# Designing a nanobody against an S4 domain protein

The target is an RNA-binding S4 domain-containing protein from Thermotogales.

Target sequence: MRIDKFLKLSGLIKRRKVSQEMIKAKMVKRNGITLKAGSRISEGDVLEIEFYNKRLKIRVKNLDPKKPEYEVLEETRVWSDSP

Starting nanobody, numbered sequentially along its chain: QVQLVESGGGLVQPGGSLRLSCAASGSDFDISNMGWYRQAPGKQRELVAHISFEDYINYADSVKGRFTISRDNAKNTVYLQMNSLKPEDTAVYYCNERRRRRGAGGFNPEGYETSWGQGTQVTVSS

Folding the sequences together gives this model.
């Protein structure tokens, strides 16, 4: 499954265009390696995703074509005090 | 280079409404975090409303229920709908854009790049 499709279908990001721009901006990593536009992911992959005030580390549980699932491994609050 | 241009300010009676707009250029707007700040004479600049690139929204307590922030990514524009205006809302309103600084590998712990508009005056007076 493409990473931008996964981010939208899993509910992590509402808009697929935003997911695509996040990947271009190097805001998504797999095991410390930045994903490229059009990257595909596999079940069991560990992803790090940069949000505006937090960083999530997740594991891909399944790639169900309608509702892929993940589990949150870590959540780190970042930049919450800088308006 | 990011440029932010506010518009929609003016003089309005108490209980009135205004809609502020902020047009962004030179920005990667789809992943930008946008906000409205205000500064009254003799006071520090304060957050009014914030909307993240993932559409997470925060308001200052003093404006909750009266103000609504929104964004139109196709127009690179953020809005502030201000209803039920009060004299204490009188201030210069500033548009703000923030995004993470880019580093090698995409994540940068060194903070945000921040840009400010020139401001638009809102005056609430009878």
């Amino acid at each position: 499954m493409r990473i931008d499709k996964f981010l939208k279908l899993s509910g992590l990001i509402k808009r697929r265009k935003v997911s695509q721009e996040m990947i271009k901006a190097k805001m998504v990593k797999r095991n410390g390696i930045t994903l490229k536009a059009g990257s595909r992911i596999s079940e069991g992959d560990v992803l790090e995703i940069e949000f505006y005030n937090k960083r999530l580390k997740i594991r891909v549980k399944n790639l169900d074509p309608k509702k892929p699932e993940y589990e949150v491994l870590e959540e780190t609050r970042v930049w919450s005090d800088s308006p | 280079q990011v440029q932010l241009v506010e518009s929609g300010g003016g003089l309005v009676q108490p209980g009135g409404s205004l809609r502020l707009s902020c047009a962004a250029s030179g920005s990667d707007f789809d992943i930008s975090n946008m906000g409205w700040y205000r500064q009254a004479p003799g006071k520090q600049r304060e957050l009014v409303a914030h909307i993240s690139f993932e559409d997470y929204i925060n308001y200052a307590d003093s404006v909750k229920g009266r103000f609504t922030i929104s964004r139109d990514n196709a127009k690179n524009t953020v809005y502030l709908q201000m209803n039920s205006l009060k004299p204490e809302d009188t201030a210069v309103y500033y548009c703000n854009e923030r995004r993470r600084r880019r580093g090698a590998g995409g994540f940068n712990p060194e903070g945000y790049e921040t840009s400010w508009g020139q401001g638009t005056q809102v005056t609430v007076s009878s």

All structures and binding outcomes here are computed predictions, not measurements.

## The edge of CDR2 and the base of CDR3

Problem: What does Y56->S do in the nanobody's CDR2?

Solution: Predicted binding is improved, and this mutant becomes the working design. Neither side chain touches the target steadily, so the effect may be indirect. Nearby, binder D55 gains contact with target K14, while binder F53 and E54 stop packing against target Y52.

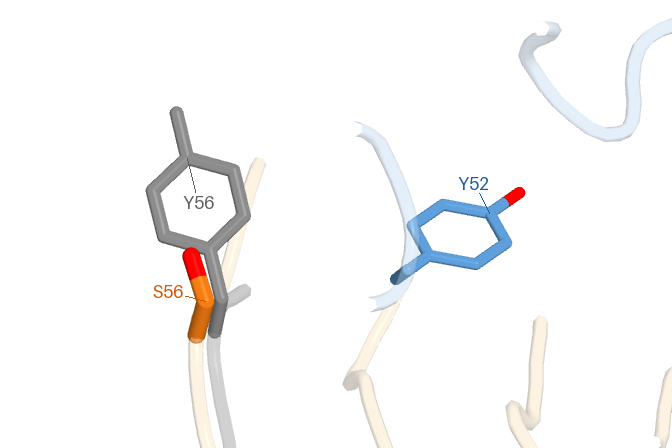
Y56->S near target Y52, with the old side chain gray, the new one orange and the target blue. Throughout, dashed lines are the polar contacts of just the one model drawn; the description keeps to bonds found in a majority of the models.

Problem: How does N96->Y + R98->V fare in CDR3?

Solution: The pair is computed to be unfavorable and is dropped. N96 has no steady partner, and R98 only grazes target Y52, S80 and D81. Both replacements rest against target P83, and valine also meets Y52. The added packing may not repay the loss of positive charge near D81.

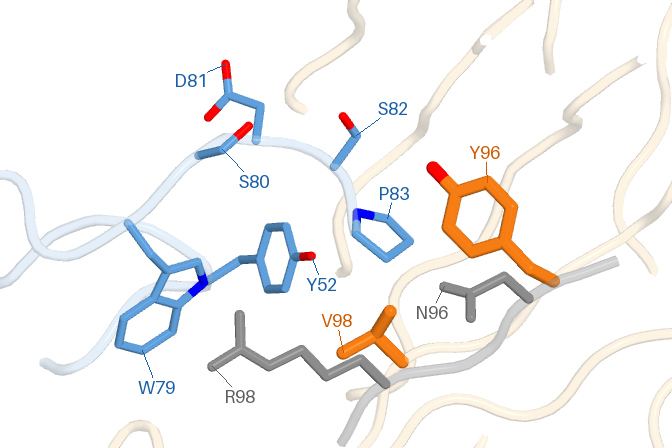
N96->Y + R98->V beside target Y52, D81 and P83.

Problem: What follows from E97->M + Y112->Q?

Solution: A predicted loss leaves the working design as it is. Position 97 makes no lasting contact either way. Y112 hydrogen-bonds to target E50, whereas glutamine only brushes target Y52, which may account for the cost.

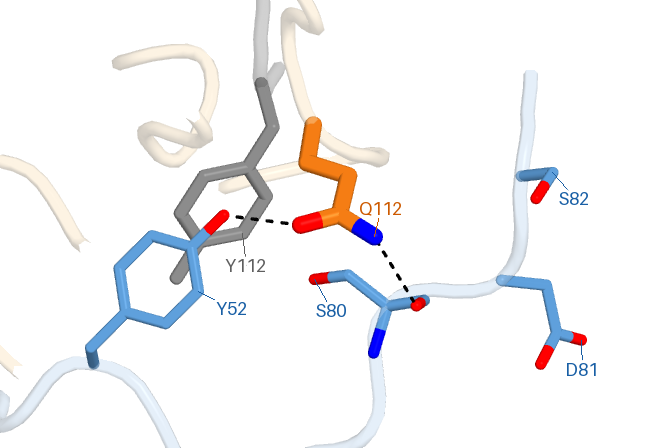
Y112->Q near target Y52 and D81, with the old binder overlaid on the new pose.

Problem: What does N96->H do alone?

Solution: It is predicted to be harmless, but brings no clear gain and is not kept. Neither residue engages the target steadily. Elsewhere, binder F107 adds contacts with target V28 and E50, perhaps offset by binder D28 approaching the like-charged target E21.

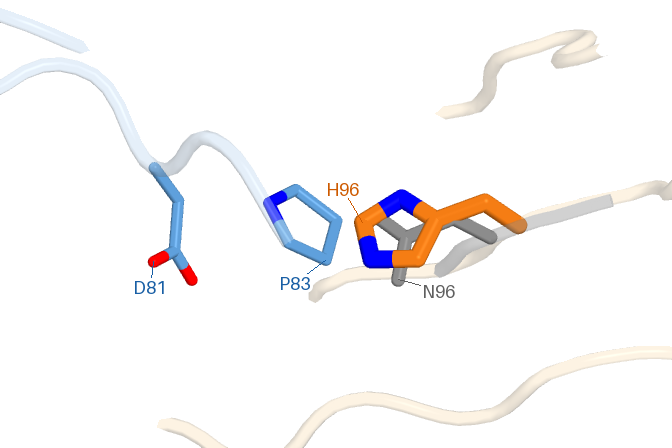
N96->H near target D81 and P83.

## CDR2 and CDR3 around target E50 and Y52

Problem: What is the effect of E54->N + R100->N?

Solution: This is a predicted gain, and both mutations enter the working design. E54 contacts target F51 and the Y52 backbone; N54 instead hydrogen-bonds to the backbone of target L12 and K14 and lies against I13. At 100, a salt bridge with target E50 becomes a hydrogen bond, and packing moves from M27 to W79. Short amides appear to fit here, though their separate contributions are unknown.

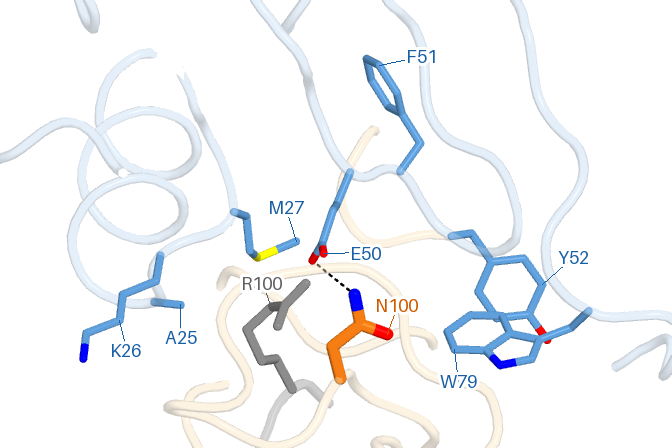
R100->N among target M27, E50, Y52 and W79.

Problem: How does the more hydrophobic N100->F + G106->I compare?

Solution: Predicted binding is sharply reduced, so the mutant is discarded. Both new side chains touch target M27 and E50, and isoleucine presses on K26, which glycine only skims. However, N100's hydrogen bond to target E50 and contact with W79 disappear, as does binder R98's hold on target Y52. Nonpolar bulk may be a poor partner for the acidic E50.

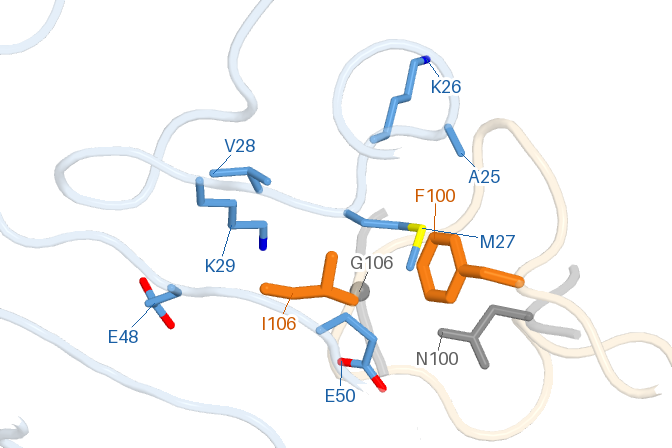
N100->F + G106->I beside target K26, M27 and E50.

Problem: What happens with R98->D + N108->T?

Solution: The pair is predicted to be harmful and is set aside. R98 hydrogen-bonds to and leans on target Y52, which aspartate scarcely reaches. Position 108 merely trades a faint contact with target W79 for one with R55, making the lost arginine the likelier cause.

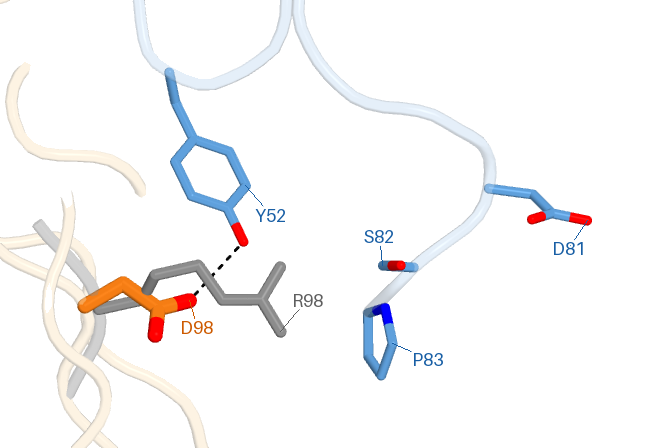
R98->D near target Y52 and D81.

## The hydrophobic patch around target M22

Problem: What comes of I31->V + F53->Y?

Solution: A large predicted loss rules it out. Valine keeps isoleucine's contacts with target E21, M22 and M27. Tyrosine keeps phenylalanine's with target V18, M22, M27 and F51, adding Y52 and a hydrogen bond to the E50 backbone. These contacts do not explain the loss, although elsewhere binder R98 releases target Y52 and binder H50 leaves target P83.

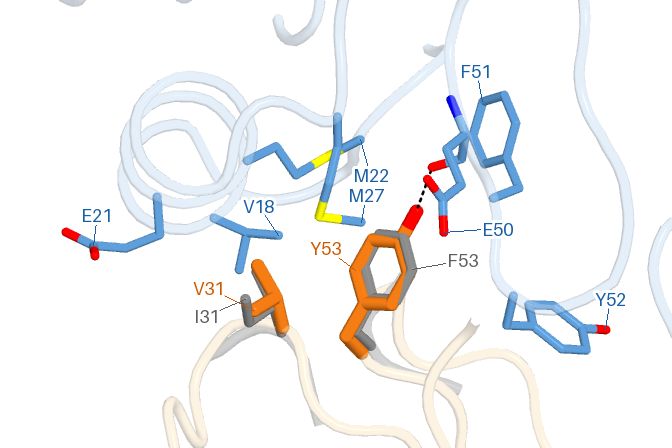
I31->V + F53->Y against target M22, M27, E50 and F51.

Problem: What about I31->L + F53->N?

Solution: This mutant is computed to be strongly unfavorable and is rejected. The pose shifts, and both positions lose target M22 and M27. Leucine lies against target K17, V18 and E21, while asparagine keeps V18 and makes a backbone hydrogen bond to R15. A small polar residue probably cannot replace the ring on this greasy patch.

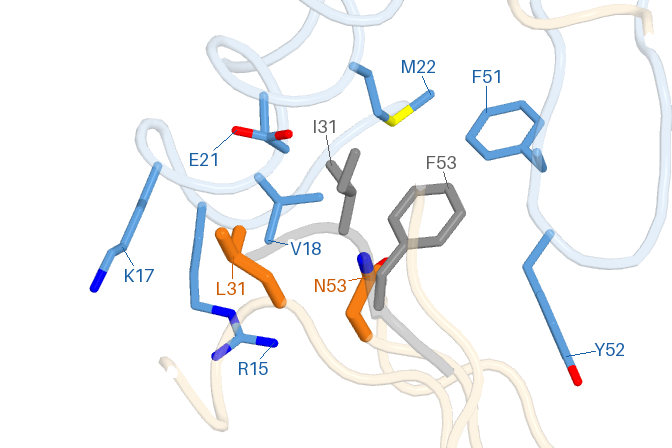
I31->L + F53->N near target R15, K17, V18 and E21.

## The CDR3 tip and the CDR2 turn

Problem: How does G105->H + F107->D affect the design?

Solution: Predicted binding is reduced, and neither mutation is kept. The G105 backbone hydrogen-bonds to target K29, and F107 rests on target E50 and R55. Neither replacement holds a steady contact, and aspartate may be repelled by E50.

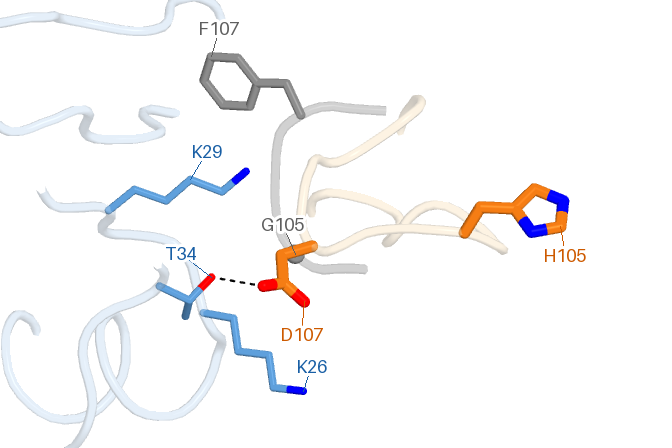
G105->H + F107->D near target K26, K29 and T34, with the old binder overlaid on the new pose.

Problem: Where does R98->D + F107->L lead?

Solution: It leads to a large predicted loss and is dropped. Aspartate again gives up the hydrogen bond to target Y52, while leucine leaves target E50 and R55 and only grazes A25 and M27. The loss exceeds that of the earlier R98->D mutant, suggesting that hydrophobicity alone is insufficient at 107.

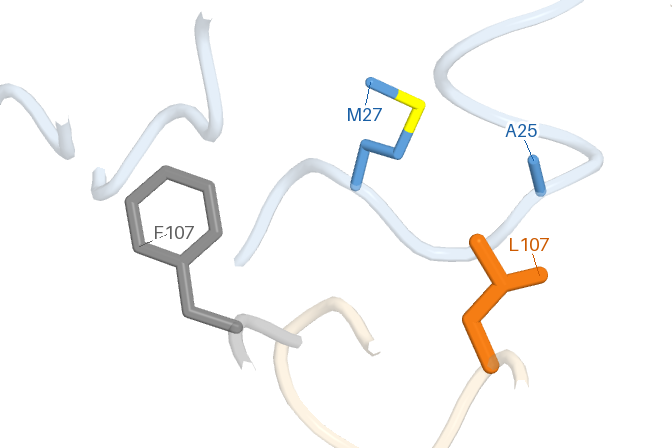
F107->L near target A25 and M27, with the old binder overlaid on the new pose.

Problem: What does D55->R + F107->A do?

Solution: It is predicted to be very harmful and is not adopted. No reliable pose emerges, so the new contacts are unknown. Plausibly, reversing the charge of binder D55 breaks its salt bridge with target R15, while alanine removes the ring covering target E50 and R55.

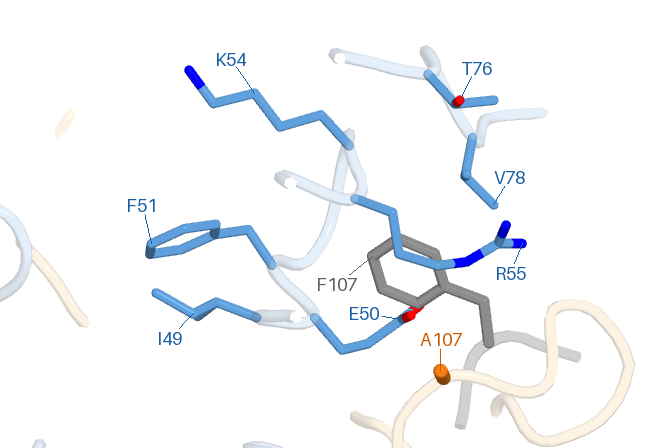
F107->A with target E50, F51 and R55.

Problem: How does N54->I + R98->K perform?

Solution: Predicted binding is greatly reduced, so the working design stands. Isoleucine touches target F51, but its side chain cannot reproduce asparagine's hydrogen bonds to the L12 and K14 backbone. Lysine stays against target Y52 without arginine's hydrogen bond. Either loss could matter.

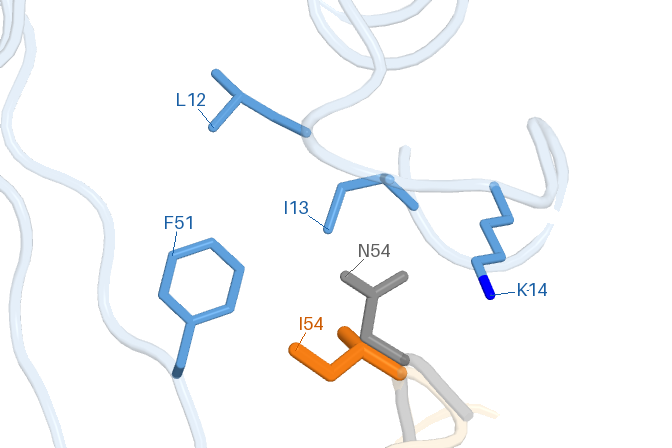
N54->I among target L12, I13, K14 and F51.

Problem: What results from F107->W + Y112->R?

Solution: The pair is computed to be favorable and joins the working design. Tryptophan retains target E50 and R55 and extends over M27, K29, E48 and I49. Arginine keeps tyrosine's contact with target W79, adding hydrogen bonds to Y52 and N53 and a salt bridge with D81. Binder R102 also pairs with target E50. Both the broader ring and the new charge may contribute.

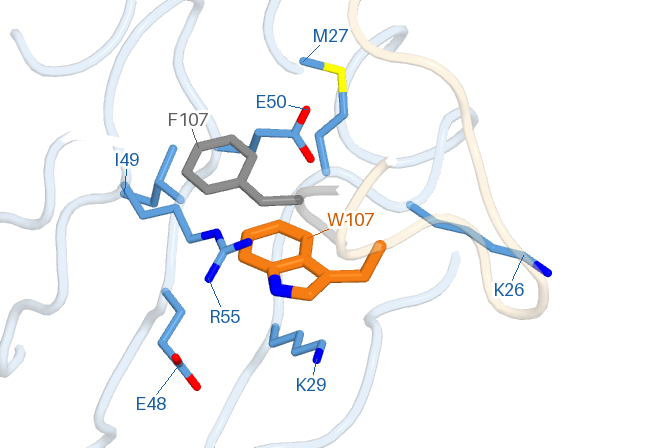
F107->W against target M27, K29, E48, E50 and R55, with the old binder overlaid on the new pose.

Problem: How does F53->I + N108->D turn out?

Solution: It is computed to be highly unfavorable and is discarded. The mutant has no dependable pose to interpret. Beforehand, F53 sits among target V18, M22, M27 and F51, whereas N108 only brushes target R55. Losing the ring is thus the likelier cause, though the added charge may matter too.

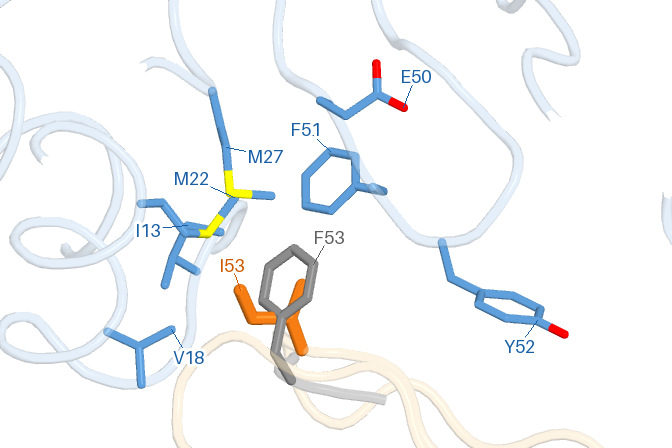
F53->I with target V18, M22, M27 and F51.

Problem: What happens on restoring earlier residues with N100->R + W107->F?

Solution: The predicted loss is large, and the working design is retained. Arginine exchanges asparagine's hydrogen bonds to target E50, W79 and the Y52 backbone for contacts with A25 and M27. Phenylalanine no longer reaches target M27 or I49. Binder R98 and R102 also lose their salt bridges with target D81 and E50, suggesting that CDR3's contacts depend on one another.

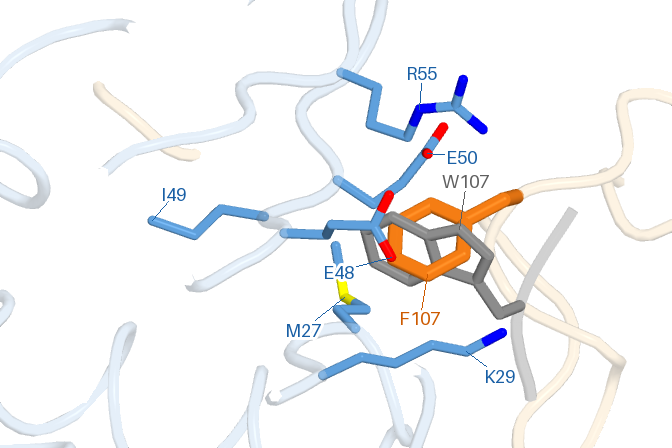
W107->F near target M27, I49, E50 and R55, with the old binder overlaid on the new pose.

## The whole interface

The best design carries E54->N + Y56->S + R100->N + F107->W + Y112->R. Its predicted binding is greatly improved over the start, and its interface is modelled with confidence.

Final sequence: QVQLVESGGGLVQPGGSLRLSCAASGSDFDISNMGWYRQAPGKQRELVAHISFNDSINYADSVKGRFTISRDNAKNTVYLQMNSLKPEDTAVYYCNERRNRRGAGGWNPEGRETSWGQGTQVTVSS

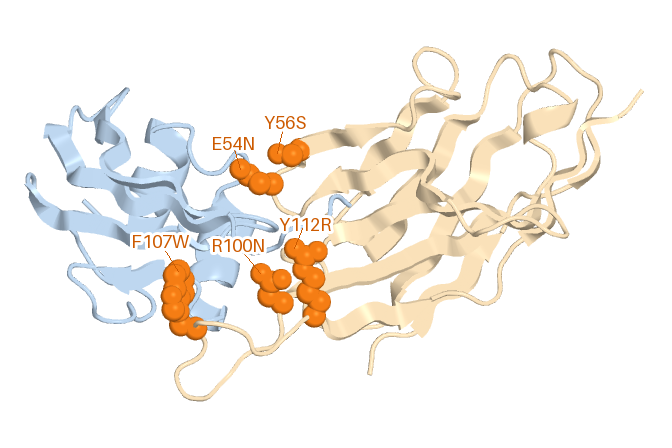
The final complex, with the target pale blue, the binder pale orange and the changed side chains as orange spheres.

Most mutations come in pairs, so preferences at single positions are inferences. On the patch around target M22 and M27, the predictions favor the binder's hydrophobic I31 and F53. In the rest of CDR2, they favor a short amide at 54 for the target backbone, an acid at 55 for target R15, and serine over tyrosine at 56.

In CDR3, they favor a broad aromatic ring at 107 across target E48 to E50, asparagine at 100 to hydrogen-bond with target E50 and W79, and arginines at 98 and 112 beside target Y52 and D81.

They argue against replacing binder F53 or R98, even with close relatives, against hydrophobic residues at 54 or 100, and against removing the ring at 107.